Researcher: The target is a bacterial mRNA interferase toxin of the RelE/StbE family, from a type II toxin-antitoxin system. The binder is a nanobody, numbered sequentially along its chain.

Target: MERYSLEFTKSVRKDLKKIGKRDASRILKAIDRLEANPCPASCKKLTDRELYRIRVGNYRVVYEIFDRRLVIMIVKVGDRRDVYR

Starting nanobody: QVQLVESGGGVVQTGDSLMLSCTVSGHTSGIKTMGWFRQTPRKQREFVAAIVIIVDSTIYGNSVKGRFTVSRDNAKNMVYLRMNSLKPEDTAVYFCAVSTLFTMLNPSDEDFNYWGQGTQVTVSS

In silico complex, binder last:
Amino acid sequence: MERYSLEFTKSVRKDLKKIGKRDASRILKAIDRLEANPCPASCKKLTDRELYRIRVGNYRVVYEIFDRRLVIMIVKVGDRRDVYR
Amino acid sequence: QVQLVESGGGVVQTGDSLMLSCTVSGHTSGIKTMGWFRQTPRKQREFVAAIVIIVDSTIYGNSVKGRFTVSRDNAKNMVYLRMNSLKPEDTAVYFCAVSTLFTMLNPSDEDFNYWGQGTQVTVSS
Repeated sequence: MERYSLEFTKSVRKDLKKIGKRDASRILKAIDRLEANPCPASCKKLTDRELYRIRVGNYRVVYEIFDRRLVIMIVKVGDRRDVYR
Repeated sequence: QVQLVESGGGVVQTGDSLMLSCTVSGHTSGIKTMGWFRQTPRKQREFVAAIVIIVDSTIYGNSVKGRFTVSRDNAKNMVYLRMNSLKPEDTAVYFCAVSTLFTMLNPSDEDFNYWGQGTQVTVSS
């Protein structure tokens, strides 16, 4: 079983610090699960490139999968109305 | 393949302060949470404090909140526990522990993958 490593952009690190502790905990638990399953049943491919989204309550996590490197890059975290820009 | 070594334990008086250190070495790339537990005279392991690396968020057990501070030195892969206003009830073996999970609420010993050998802290009346 291959496991992916997680990487976070600087902007996501800053955004997670601003999100309340309860919501950040739920978001980070969902992100933890991506290491073993990069595209769970709830994931959605957003474009032709390897860019995906999962839902965590009112939040969305956008990430990119680099299969050759076994890396998942978390590129955006935010409220569902703001994350797709 | 992660090694944890605690230091700084000892015998102190009620009201004293003490700082514990934990050096984390080996294969550390997946570590997301660093923390402290203690084994008290009540015989069950108690959560003391933890820090989630990515957000620098700290969590404290109710019995130590306001008196203890957890911190880390990222460059040295070290985690610290500063214990102020020590009481006889704080007498325990203190264990450093780390997790490959983000554990931000209600940490339990089941969430932690690697453990140190423990260091004794004894608080005299």

Where is the site?

Modeller: Mostly on the target's helices, at R13, L16, K17, K21, A24, S25, L28, D32 and E35, plus strand residues L6 and F8. All structures and binding effects here are computed predictions, not measurements. Each candidate is built on and compared with the reference, the best design so far.

Researcher: How does K32N/V55Q/F102I change affinity?

Modeller: Probably lowers it sharply. In the reference, the binder's K32 in CDR1 forms salt bridges with target D32 and E35, V55 in CDR2 rests against L16 and K17, and F102 in CDR3 packs against F8, L28 and D32. The candidate gives up a charge, a nonpolar side chain and an aromatic ring together. It has no reliable pose, and no single mutation can be blamed.

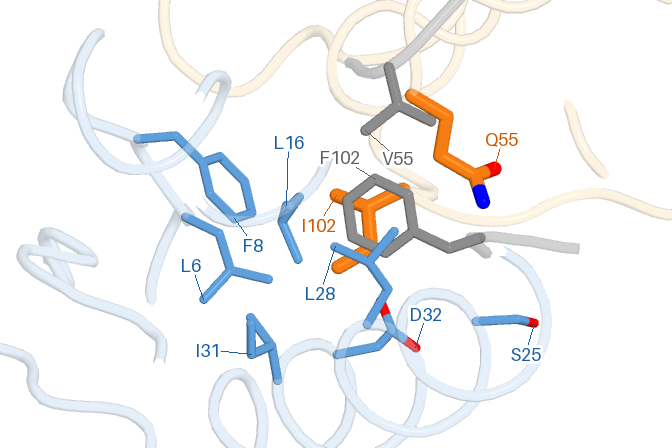
F102I and V55Q near target F8, L16, L28 and D32, with old side chains gray, new ones orange and target residues blue. Each close-up shows one of several predicted models, with close polar atoms joined by dashes; a bond that most other predictions lack is treated as absent in the text.

Researcher: Is K32W a neutral change for binding?

Modeller: No, it's predicted to be detrimental. Tryptophan cannot replace the salt bridges to target D32 and E35. The binder docks differently, with W32 against F8, R13 and L28, which suggests the lysine helps set its orientation.

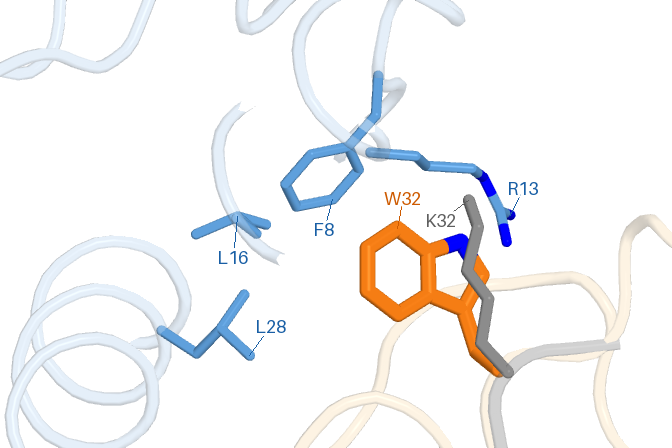
K32W near target F8, R13, L16 and L28, with the old binder laid onto the new pose.

Researcher: Tell me plainly whether T58S helps or harms.

Modeller: Neither, really, in the prediction. This CDR2 position makes a backbone hydrogen bond to target K21 with either residue, so threonine's methyl group seems dispensable. The reference keeps T58.

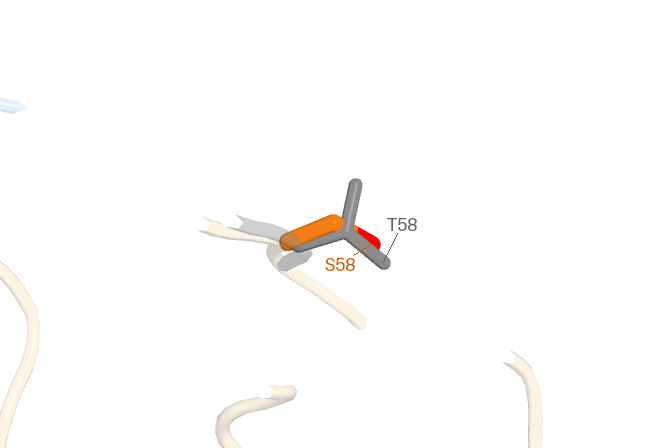
T58S, with no target residue close enough to draw.

Researcher: Does the I54L candidate lose affinity?

Modeller: No, it's expected to gain, and it becomes the reference. I54 in CDR2 lies against target F8, R13 and L28. Leucine gives up L28, keeps the other contacts and adds a backbone hydrogen bond to R13, while the binder's L101 settles against target D32. Moving the branch farther from the backbone may let the loops seat better.

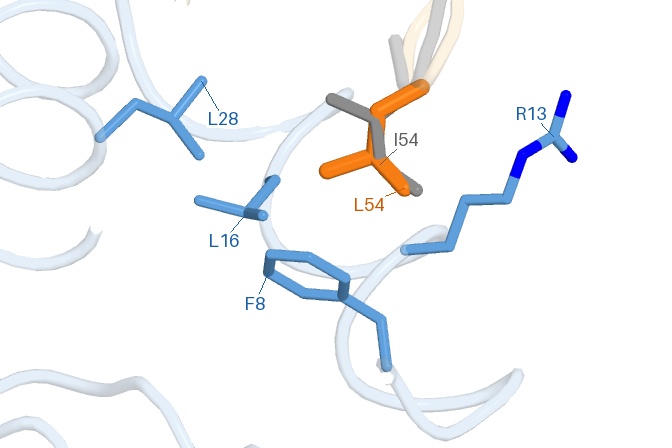
I54L near target F8, R13, L16 and L28.

Researcher: True or false: L101N/F102D/L105W would outperform the reference.

Modeller: False, it's predicted to fall far behind, with no dependable pose. These CDR3 residues normally cover target D32, the F8/L28 patch, and K21 and S25, respectively. Aspartate at 102 would bring negative charge beside nonpolar residues and the acidic D32, a plausible problem, though the other mutations may contribute.

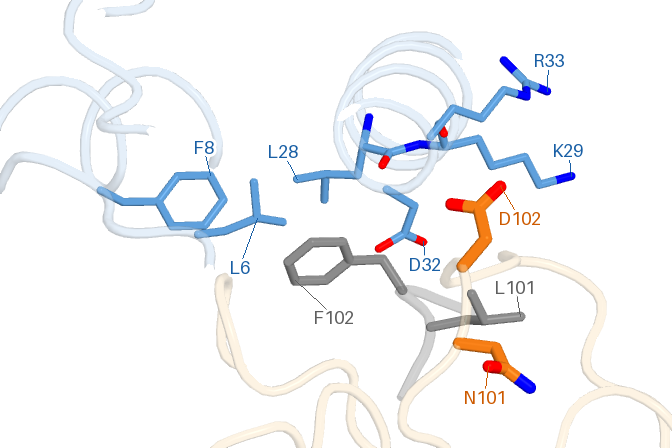
F102D and L101N near target F8, L28, K29 and D32, with the candidate laid onto the earlier pose.

Researcher: What does D56G/I59V/F102I do to affinity?

Modeller: Probably lowers it greatly, and the docking becomes uncertain. The binder's D56 and I59, in CDR2, only graze target K17 and K21. F102 is much more involved, with packing and a backbone hydrogen bond to D32, so losing its ring is the likelier cause, though this candidate doesn't isolate it.

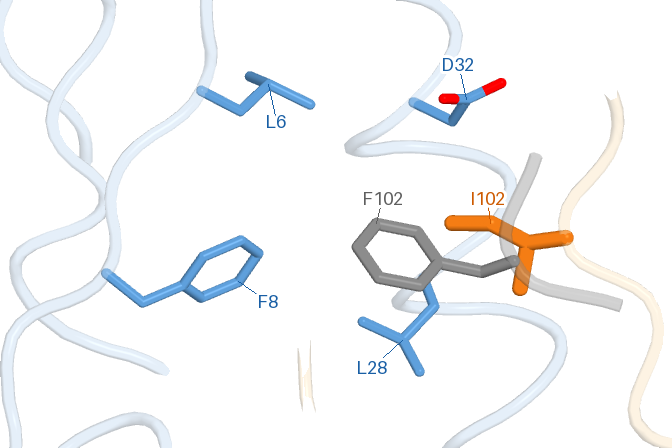
F102I near target L6, F8, L28 and D32.

Researcher: Is N106D neutral?

Modeller: Yes, it's predicted to be. This CDR3 position makes no lasting contact with the target as either residue, so the new charge apparently finds no partner. N106 stays.

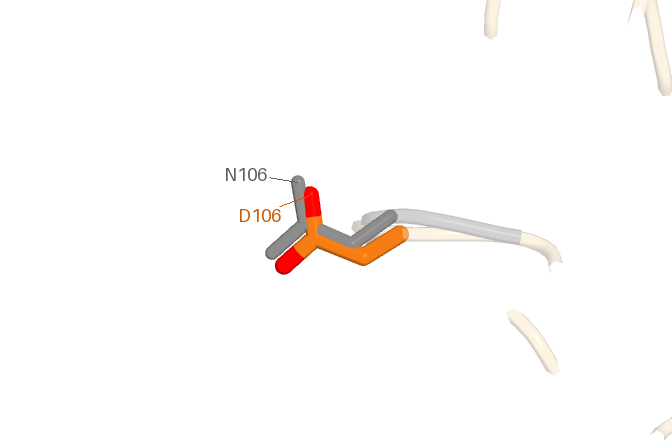
N106D, with no target residue near enough to show.

Researcher: Does F102W help or harm?

Modeller: It harms predicted binding, heavily. Tryptophan still lies against target F8, L28 and D32, but the backbone hydrogen bond to D32 disappears. The binder's L101 also loses D32, and L105 loses S25. The larger ring seems to displace CDR3, so being aromatic is not enough here.

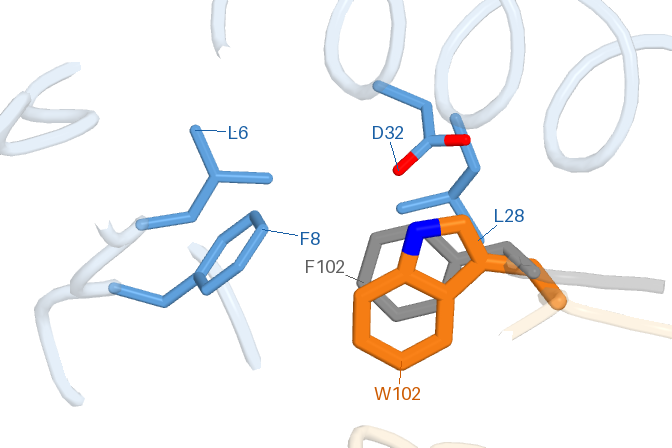
F102W near target L6, F8, L28 and D32.

Researcher: Does T58G/L101Y/L105P lose affinity?

Modeller: Yes, the predicted loss is large. G58 keeps the backbone bond to target K21, and Y101 still meets D32. The clearest change is at 105, where leucine packs against K21 and S25 but proline only brushes S25. Proline may distort CDR3 while glycine loosens CDR2, but their effects can't be separated.

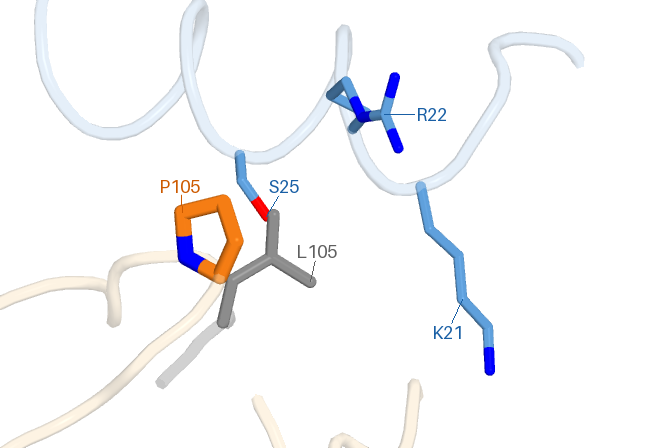
L105P near target K21, R22 and S25.

Researcher: True or false: K32R/F102Y/L105Q would beat the reference.

Modeller: False, it's expected to do far worse, and no trustworthy pose emerges. Arginine keeps the charge that faces target D32 and E35, but changes its shape. Tyrosine adds a hydroxyl near F8 and L28, and glutamine makes the contact with K21 and S25 polar. Any of these could matter.

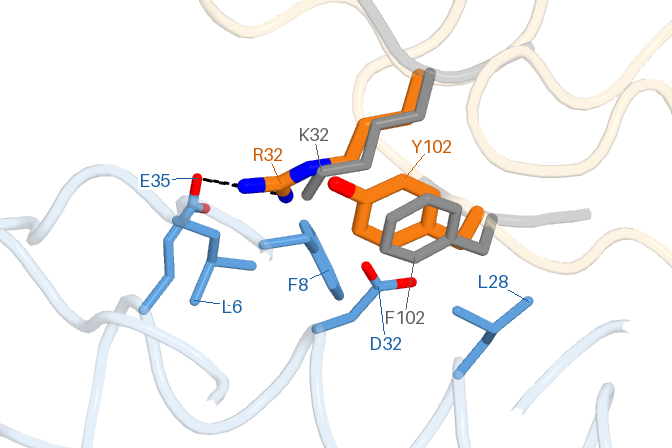
F102Y and K32R near target F8, L28, D32 and E35.

Researcher: How does K32H/F102L/M104Q affect affinity?

Modeller: Probably weakens it severely, leaving the pose unresolved. Histidine is short and mostly uncharged, a poor substitute in the salt bridges, and leucine lacks the ring at 102. The binder's M104 in CDR3 lies across target A24, S25 and L28, a largely nonpolar surface that glutamine may suit less well. Individual effects remain unknown.

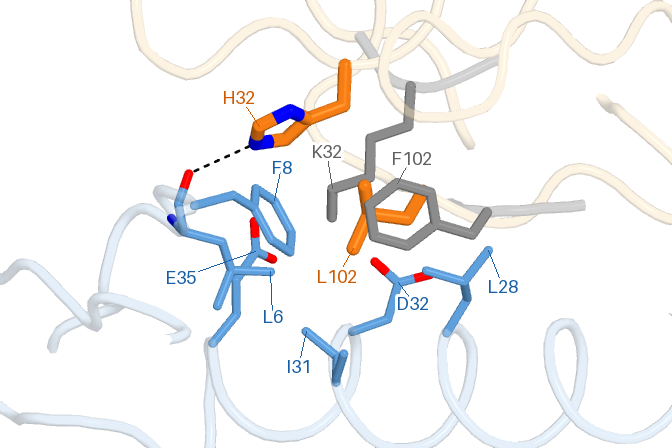
F102L and K32H near target F8, L28, D32 and E35.

Researcher: Is V55D a neutral mutation?

Modeller: No, it's predicted to be very damaging, with no convincing pose. The binder's valine sits against target L16 and K17. A nearby lysine might seem to invite an acid, but this spot apparently needs nonpolar packing, and shielding a carboxylate from water is costly.

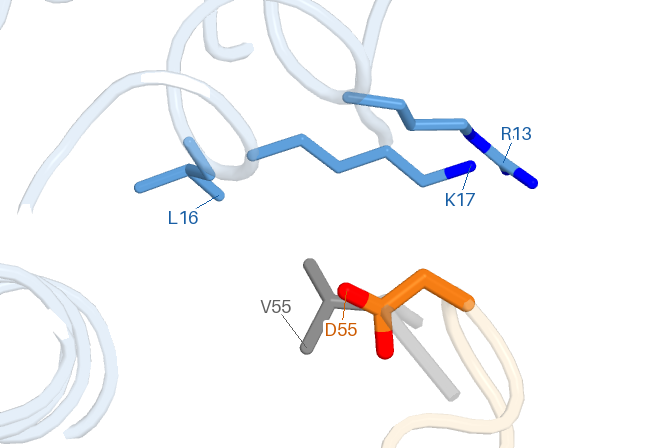
V55D near target R13, L16 and K17.

Researcher: And V55E, does it help or harm?

Modeller: It harms just as clearly in the prediction, again without a settled pose. Glutamate's extra reach toward target K17 brings no rescue, which supports the inference that negative charge is unwelcome beside L16.

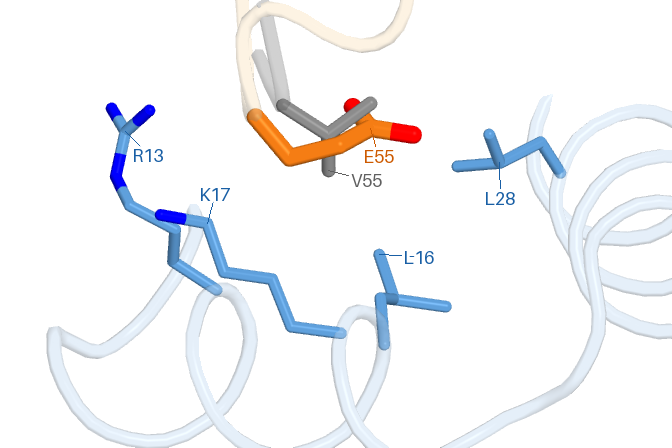
V55E near target R13, L16, K17 and L28.

Researcher: Does L54I/D56F/F102L give up affinity?

Modeller: Yes, a great deal is predicted to go, along with any well-defined pose. The binder returns to the less favored isoleucine against target F8 and R13, loses an acid near K17, and loses the ring against F8 and L28. The reversion may contribute, but the starting design docks with I54, so the other mutations probably matter too.

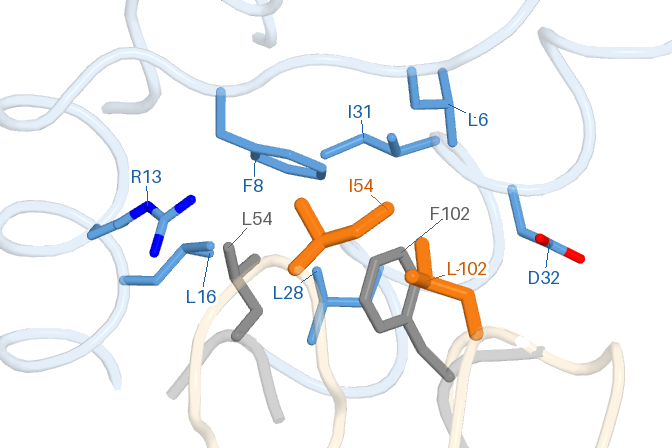
F102L and L54I near target F8, R13, L28 and D32.

Researcher: True or false: I53G/T103I/L105V would outperform the reference.

Modeller: True, it's predicted to, and all three mutations carry forward. Positions 53 in CDR2 and 103 in CDR3 have no persistent target contact before or after. Valine at 105 keeps target S25 but lets go of K21. Meanwhile the binder's D56 gains a salt bridge with K17. The loops may settle differently to allow that, but no one mutation can take the credit.

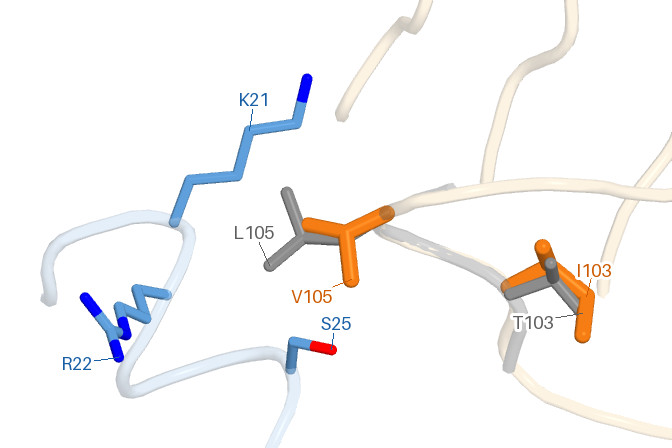
L105V and T103I near target K21, R22 and S25.

Researcher: How does V55E/S57I/T100P change affinity?

Modeller: Probably lowers it steeply, with no credible pose. The binder's S57 and T100 only skim target K21 and D32. V55E again puts charge against L16 and, given its effect alone, could account for the loss, although proline may also strain CDR3.

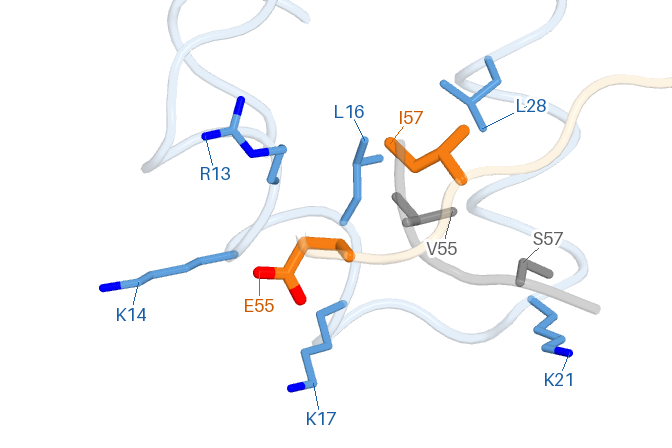
V55E and S57I near target R13, L16, K17 and K21.

Researcher: Which design is best overall?

Modeller: The one carrying I53G/I54L/T103I/L105V. It has a confident modelled interface and is predicted to bind far better than the start.

Final nanobody: QVQLVESGGGVVQTGDSLMLSCTVSGHTSGIKTMGWFRQTPRKQREFVAAIVGLVDSTIYGNSVKGRFTVSRDNAKNMVYLRMNSLKPEDTAVYFCAVSTLFIMVNPSDEDFNYWGQGTQVTVSS

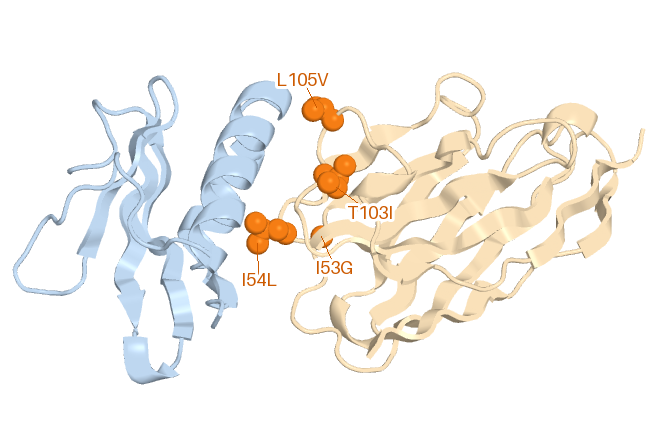
The final complex, with the target pale blue, the binder pale orange and side chains that differ from the start as orange spheres.

Researcher: So what does this target want from a binder?

Modeller: The predictions favor a nonpolar center with matched charges around it. On the binder, that means F102 against target F8, L28 and D32, leucine at 54 against F8 and R13, and V55 against L16 and K17. L101, M104 and V105 extend the packing over D32, L28, A24 and S25. The binder's K32 pairs with target D32 and E35, and its D56 with K17. Position 58 bonds to K21 through the backbone and accepts threonine or serine.

The predictions argue against acids at 55 and tryptophan at 32 or 102. Every candidate that replaces the binder's K32 or F102 fares worse, though mostly alongside other mutations, so the favored course is to keep both.